# Fitting an antibody to the histidine loop of a DUF1653 protein

A histidine sat in a loop of the target, a DUF1653 domain-containing protein from the Terrabacteria group, within reach of both chains of an antibody Fv. Around it lay a surface of strands and loops rich in polar and charged side chains. All structures and binding effects described here were computed, and none was measured.

Target sequence: MREIEENKTYRHFKGNVYKVLFIGNDSEKTDENGNPVKVVIYKSNHDGKIWVRPYDNFISKVDKEKYPSAEQEYRFEMVD

Starting Fv: VH: QVQLQESGPGLVAPSQSLSITCTVSGFSLTGWSVNWVRQPPGKGLEWLGMIDADGRTNYNSALKSRLSISKDNSKSQVFLKMNSLHTDDTARYYCAREWSASLNYWGQGTTVTVSS VL: DIVLTQSPASLSASVGETVTITCRASGNIEKFLAWYQQKQGKSPQLLVYYTSKLADGVPSRFSGSGSGTQYSLKINSLQPDDFGSYYCQHFDLGLTFGGGTKLEIK

Folding the sequences together gives this model.
Amino acid sequence: MREIEENKTYRHFKGNVYKVLFIGNDSEKTDENGNPVKVVIYKSNHDGKIWVRPYDNFISKVDKEKYPSAEQEYRFEMVD
Amino acid sequence: QVQLQESGPGLVAPSQSLSITCTVSGFSLTGWSVNWVRQPPGKGLEWLGMIDADGRTNYNSALKSRLSISKDNSKSQVFLKMNSLHTDDTARYYCAREWSASLNYWGQGTTVTVSS
Amino acid sequence: DIVLTQSPASLSASVGETVTITCRASGNIEKFLAWYQQKQGKSPQLLVYYTSKLADGVPSRFSGSGSGTQYSLKINSLQPDDFGSYYCQHFDLGLTFGGGTKLEIK
């Protein structure tokens, strides 16, 4: 299981970079065990917009059937 | 093979508009951001602006009022338009694919001369 | 807005020498700095991104380093093909290039 680090920069498989600001909890959604759905809050380097998506989606692999020419394995990879 | 190729008018009169087309191959515009950069003769590189995979744009603030970037994903083309040309706009114009806050593939560039 | 200042503006060196060129930023750029090589009459080519990561196909005699506001590109054992202009670049809400460093054969 990959762990996402706050204040680190990640590259989306489409080439754009984002800074992860926070790992948080969805106040309205719960998983099957009753725990809040975890979310990643991140900032675009293009325009400074702040986005949110589910943690499990953030750490997931690229769907290579939908994106067969994608060059990276994961939807987001850390830029070290 | 990732390729970008610029096509422009060559010679344009002052006060007219410039239109340049960047045709891309080996990658999809729905998946990648493209940037425009120019270089006046004997001078350095100047960023003009960009369009991302989703069609959002950002521009060099000094030129923003004169620039427009758009694309047609189905034709694999990105368009640069610049209004109200001056002789100082004479330059080689490049399009380039963005990767990891850098430009990893460049076209060969097209020269635009602004002259009476 | 971040301003990038390259030094020197030009330099002469012989094949086989090691050279270092620098790029100073007007504020902390958190290692988001890239280096490009441009040979006369050609398009720029990416050499280094994120301070020290080599782009595909770039020989290991090129290396980048730095942090904060101070960054360097080092070229070990210069080859004839290395002569040309070098640019640093930063990307935050837009792209900024340094003024360039022309590397000439002595």

Numbering runs sequentially along each chain rather than following an antibody scheme. Antibody residues are marked VH or VL, and unmarked residues belong to the target. Each variant was made from the best design so far, the incumbent, and compared with it.

At the start, that histidine, His46, was surrounded by VH Met50, VH Asn58, VH Glu98 and VL Phe91. VH also reached Arg11, Gly15 and Glu71, while VL covered Thr9, Lys19 and the C-terminal Val79 and Asp80.

## The VH loops and their junction with VL

VH Ser33Asn + VH Glu98Asn left the modelled interaction essentially unchanged, and the starting design stayed. VH Asn33 hydrogen-bonded to Asn16 as the serine had, but VH Asn98 gave up the glutamate's hydrogen bond and packing with His46. A new bond from VL Lys53 to the Val79 backbone may have helped offset that loss.

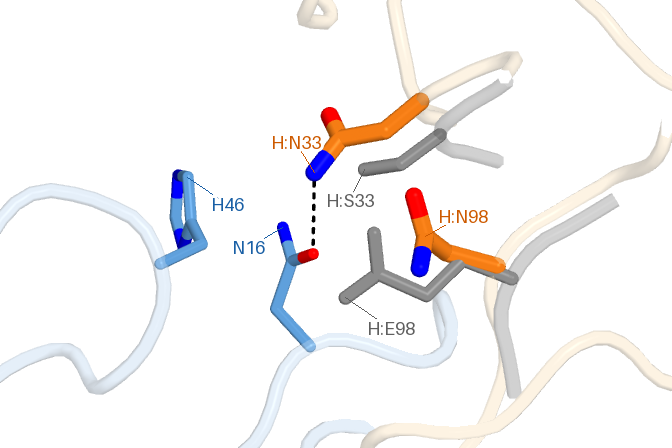
VH Ser33Asn + VH Glu98Asn beside Asn16 and His46, with old side chains in gray, new ones in orange and target residues in blue. Dashes in these pictures mark polar contacts in a single prediction; only those that persist from model to model count as bonds in the text.

VH Trp32Tyr + VH Ser100Leu was neither favored nor disfavored by the calculation, and was not kept. VH Tyr32 hydrogen-bonded to Glu71, against which the tryptophan had rested. VH Leu100 traded the serine's hydrogen bonds to Arg11 and the Gly15 backbone for packing against Arg11 and Val79. Gains and losses apparently balanced.

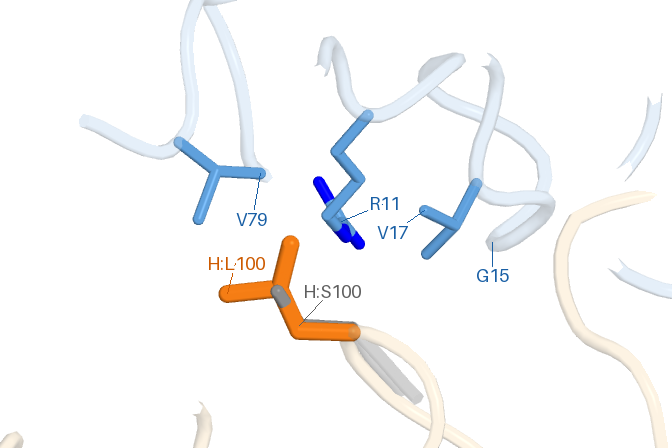
VH Ser100Leu among Arg11, Gly15, Val17 and Val79.

With VH Trp32Phe + VH Arg56Phe + VH Arg97Gly, the modelled interaction got weaker. In the incumbent, VH Trp32 and VH Arg97 had met Glu71 through packing and a salt bridge, respectively, while VH Arg56 lay against Trp51, near the like charge of Lys49. The variant could not be placed reliably, so the missing salt bridge was only a possible cause.

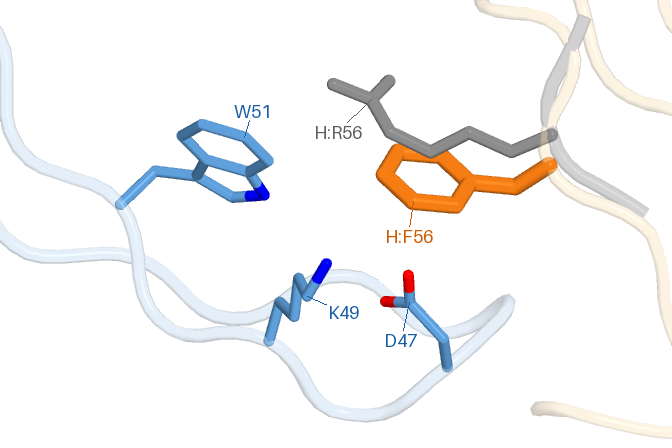
VH Arg56Phe, laid onto the earlier design's pose, near Asp47, Lys49 and Trp51.

The calculation disfavored VH Ala101Gln + VL Tyr50Lys + VL Phe91His. These mutations enlarged a residue that had grazed Val17 and Asn45, removed a ring from Val79 and Asp80, and made the ring beside His46 more polar. Again the predicted arrangement was too uncertain for new contacts to explain the result.

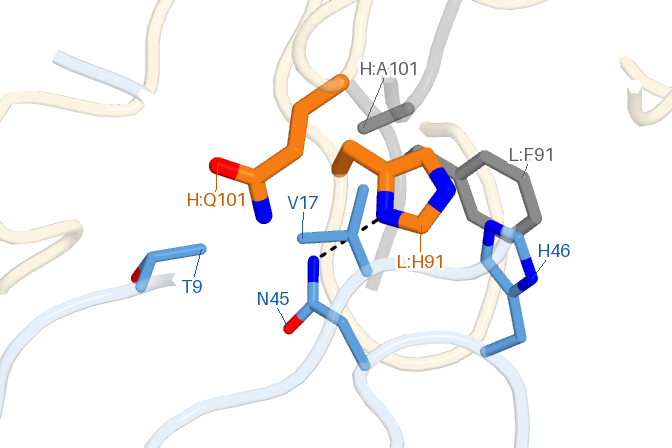
VL Phe91His + VH Ala101Gln with Thr9, Val17, Asn45 and His46.

## The Lys14 flank and the target's C-terminus

VH Gly31Asp + VH Asn58Gln made the modelled interaction much stronger, and this variant became the incumbent. Where glycine had only brushed Lys14, VH Asp31 hydrogen-bonded to Ser69. VH Gln58 lost the asparagine's bond to the His46 backbone, but VH Trp32 gained contact with Gly15, and the backbone of VL Phe91 bonded to Asn45. An acid near a lysine plausibly helped, although neither mutation was tested alone.

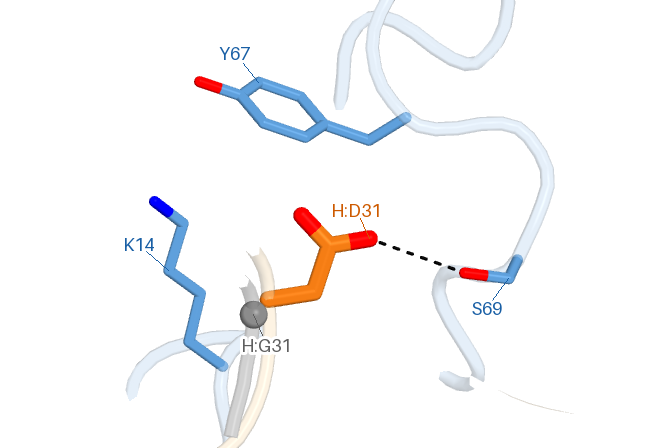
VH Gly31Asp near Lys14, Tyr67 and Ser69.

VL Tyr50Phe + VL Asp92Tyr was favored by the calculation and carried forward. Lacking a hydroxyl, VL Phe50 lost a hydrogen bond to the Asp80 backbone, but it lay against Thr9 as well as Val79 and Asp80. VL Tyr92 packed against Asn45, which the aspartate had scarcely reached, and hydrogen-bonded to Lys43. Broader coverage by the rings may have outweighed the lost bond. VH Gln58 also picked up a bond to the His46 backbone.

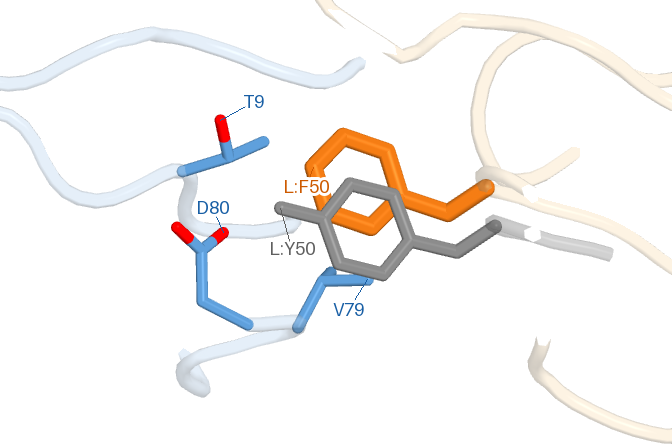
VL Tyr50Phe beside Thr9, Val79 and Asp80.

## CDR-H3 and the VL loops around Asn45 and His46

VH Ala101Val + VL Phe91Val weakened the modelled interaction greatly. VH Val101 made firmer contact than alanine, against Val17 and His46, but VL Val91 lost both the packing with His46 and the backbone bond to Asn45. Farther away, VH Asp31, which in the incumbent formed a salt bridge with Lys14, turned to Ser69, and VH Trp32 also left Lys14. The branched side chains may have shifted how the whole Fv sat.

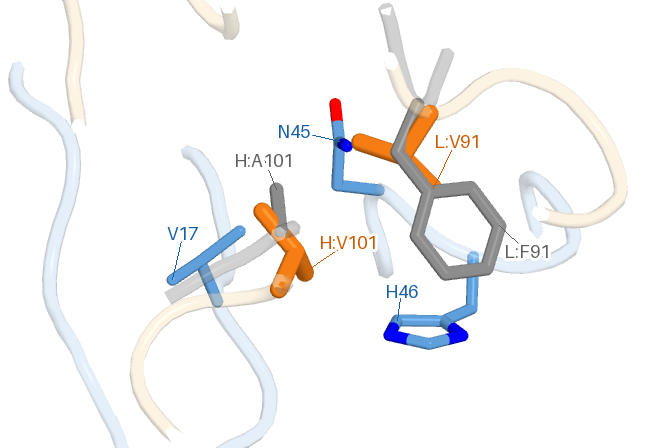
VH Ala101Val + VL Phe91Val around Val17, Asn45 and His46.

VH Glu98Asp + VH Trp99Tyr was strongly disfavored by the calculation. VH Tyr99 still lay against Arg11, but VH Asp98, shorter by a methylene, no longer bonded to or packed against His46. CDR-H1 again moved from Lys14 toward Ser69. Since asparagine at VH 98 had earlier lost the His46 contacts with no net penalty, the smaller ring or the CDR-H1 shift may have contributed.

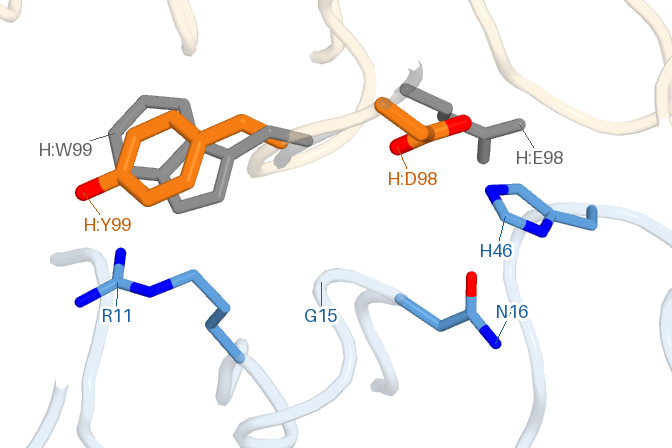
VH Trp99Tyr + VH Glu98Asp with Arg11, Gly15, Asn16 and His46.

With VH Asp54Glu + VL Phe32Tyr + VL Phe91Asn, the modelled interaction got stronger, giving a new incumbent. VH Glu54 just reached Lys14, whereas the aspartate had no stable partner. VL Tyr32 kept the packing against Thr9, Val17 and Asn45, and VL Lys53 gained contact with Asp80. VL Asn91 gave up packing with His46 but preserved the backbone bond to Asn45, suggesting that a ring was dispensable there. These modest changes did not clearly explain the gain.

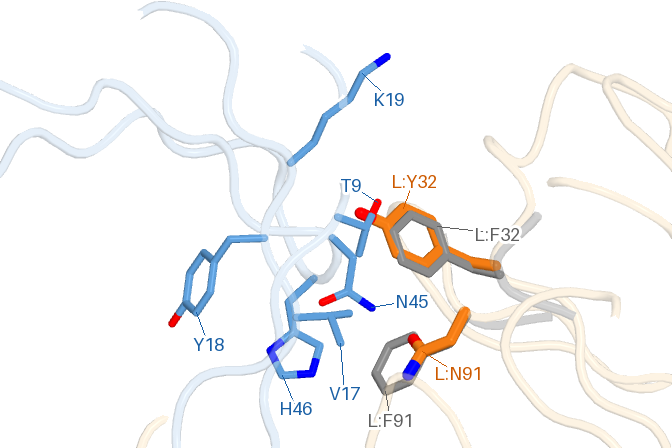
VL Phe32Tyr + VL Phe91Asn facing Thr9, Val17, Asn45 and His46.

VH Ser33Ala + VL Tyr32Leu + VL Asn91Asp gave a weaker modelled interaction. VH 33 made only glancing contacts before and after. VL Leu32 still met Val17 and Asn45 but not Thr9, and VL Asp91 lost the backbone bond to Asn45. CDR-H1 also lost packing with Lys14 and Gly15. Reduced coverage and a new charge within the interface were both plausible costs.

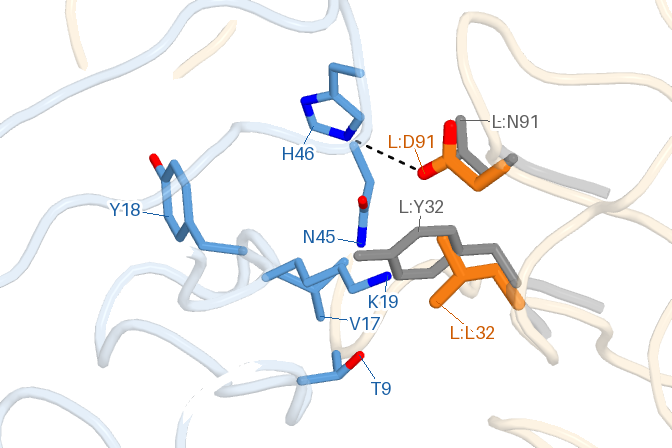
VL Tyr32Leu + VL Asn91Asp facing Thr9, Val17, Asn45 and His46.

## CDR-L2 and the rim of the histidine loop

VL Phe50Tyr + VL Leu93Gly was disfavored by the calculation. VL Tyr50 kept the ring's contacts and added a hydrogen bond to Thr9. VL Gly93 retained the backbone pairing with Asn45 but lost the leucine's packing against Asp47, and VL Tyr92 let go of Lys43. Glycine both removes surface and frees the backbone, so it may have loosened CDR-L3.

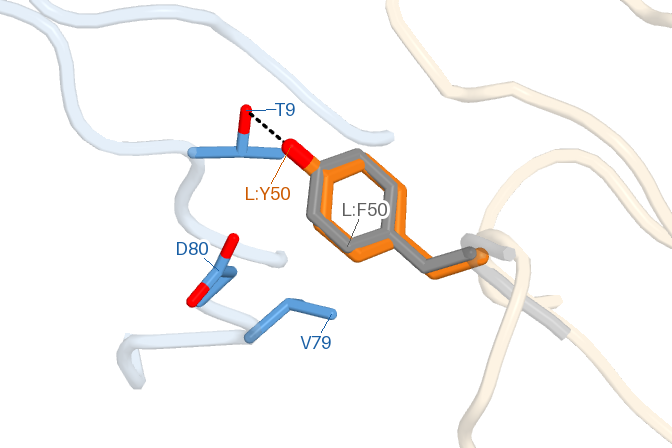
VL Phe50Tyr next to Thr9, Val79 and Asp80.

After VH Gln58Gly + VL Asn91Ser, the modelled interaction was weaker. VL Ser91 maintained the backbone bond to Asn45, whereas VH Gly58 lost the glutamine's packing with His46 and its bond to that residue's backbone. Uncovering the histidine seemed the likelier cause, though the serine could not be cleared.

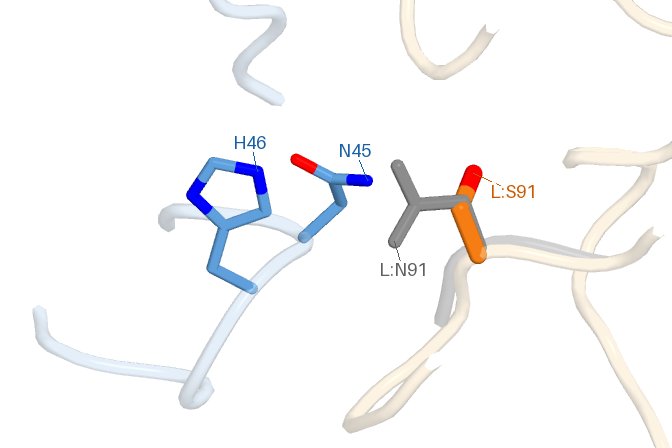
VL Asn91Ser beside Asn45 and His46.

The calculation heavily disfavored VH Arg97Phe + VH Ser100Thr + VL Phe50Tyr. VH Phe97 made no lasting contact in place of the salt bridge to Glu71, and VH Trp32 left Glu71 too. VH Thr100 kept the backbone pairing with Gly15 and touched Val17 and Val79, but lost the bond to Arg11. New bonds from VL Tyr50 to Thr9 and Asp80 did not compensate. Both variants lacking VH Arg97 fared worse, which suggested that its charge mattered, although neither isolated it.

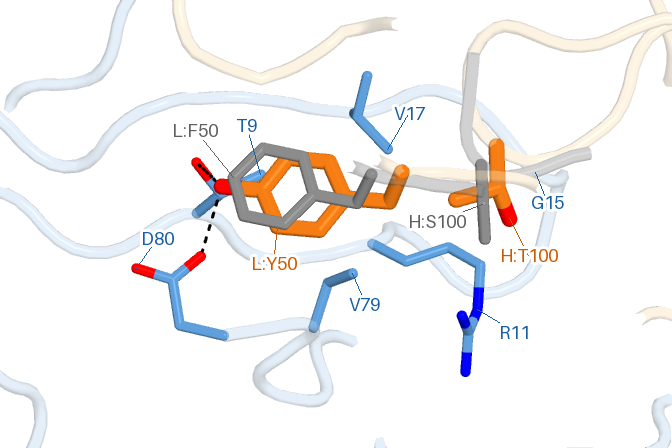
VL Phe50Tyr + VH Ser100Thr among Thr9, Arg11, Gly15, Val17, Val79 and Asp80.

VL Phe50Tyr + VL Asn91Ser + VL Gly94Pro left the modelled interaction far weaker. VL Tyr50 again bonded to Thr9, VL Ser91 bonded to Asn45 through its side chain instead of its backbone, and VL Pro94 lost the glycine's light touch on His46. VL Leu93 gained contacts with His46 while VH Gln58 lost its own. Proline restricts the backbone and may have reshaped the loop, since the earlier variant with VL Ser91 showed no such rearrangement.

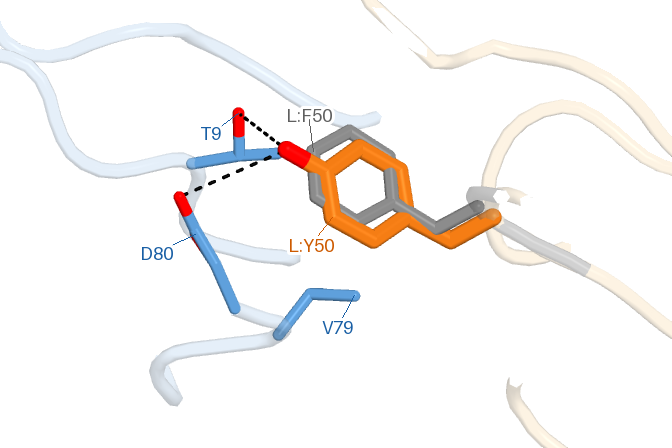
VL Phe50Tyr with Thr9, Val79 and Asp80.

## The strand surface beneath CDR-L1

VH Gln58Thr + VL Tyr32Asp was sharply disfavored by the calculation. VH Thr58 still packed against His46, bonding to its side chain rather than its backbone. VL Asp32 hydrogen-bonded to Asn45 but lost the ring's packing across Thr9, Val17 and Asn45, and CDR-H1 again slid from Lys14 toward Ser69. A small carboxylate, costly to strip of water, probably suited the nonpolar Val17 poorly.

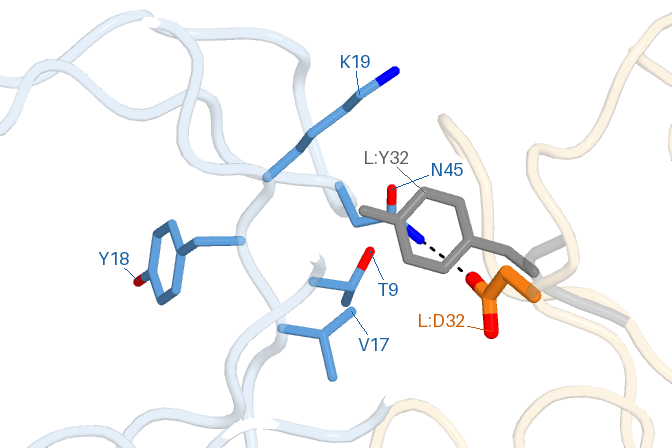
VL Tyr32Asp near Thr9, Val17, Tyr18, Lys19 and Asn45.

## The whole interface

The best design carried VH Gly31Asp + VH Asp54Glu + VH Asn58Gln + VL Phe32Tyr + VL Tyr50Phe + VL Phe91Asn + VL Asp92Tyr. Its modelled interaction was much stronger than that of the starting Fv, and its interface was predicted with confidence.

Final Fv: VH: QVQLQESGPGLVAPSQSLSITCTVSGFSLTDWSVNWVRQPPGKGLEWLGMIDAEGRTQYNSALKSRLSISKDNSKSQVFLKMNSLHTDDTARYYCAREWSASLNYWGQGTTVTVSS VL: DIVLTQSPASLSASVGETVTITCRASGNIEKYLAWYQQKQGKSPQLLVYFTSKLADGVPSRFSGSGSGTQYSLKINSLQPDDFGSYYCQHNYLGLTFGGGTKLEIK

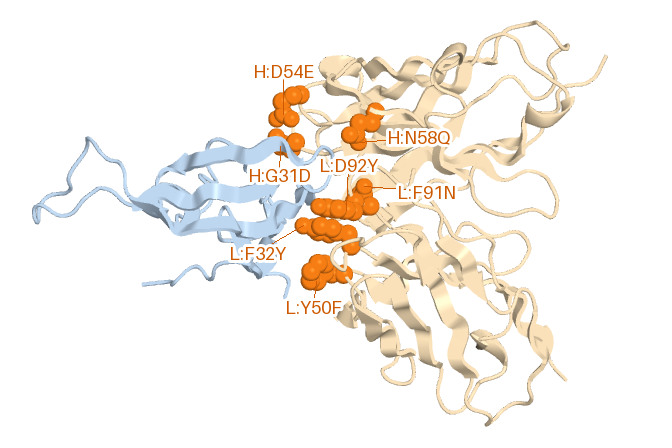
The final complex, with the target in pale blue, the Fv in pale orange and the side chains that differ from the start as orange spheres.

Because mutations always came in groups, the preferences at single positions remained inferences. Around His46, the predictions favored enclosure by VH Met50 and by long polar side chains, glutamine at VH 58 and glutamate at VH 98. Beside it, they favored backbone bonds to Asn45 from VL Asn91 and VL Leu93, with the leucine covering Asp47 and a tyrosine at VL 92 reaching Lys43.

On the VL flank, the favored designs had aromatic rings at VL 32, over Thr9 and Val17, and at VL 50, where phenylalanine covered the target's C-terminus. On the VH flank, they had an acid at VH 31 near Lys14, arginine at VH 97 opposite Glu71, and VH Trp99 and VH Ser100 against Arg11.

The predictions went against combinations that removed VH Arg97, took the ring from VL 32, put glycine at VH 58 or VL 93, placed proline at VL 94, or drew CDR-H1 away from Lys14. Added hydrogen bonds, such as those of VL Tyr50, did not rescue variants that had given up packing or a salt bridge elsewhere.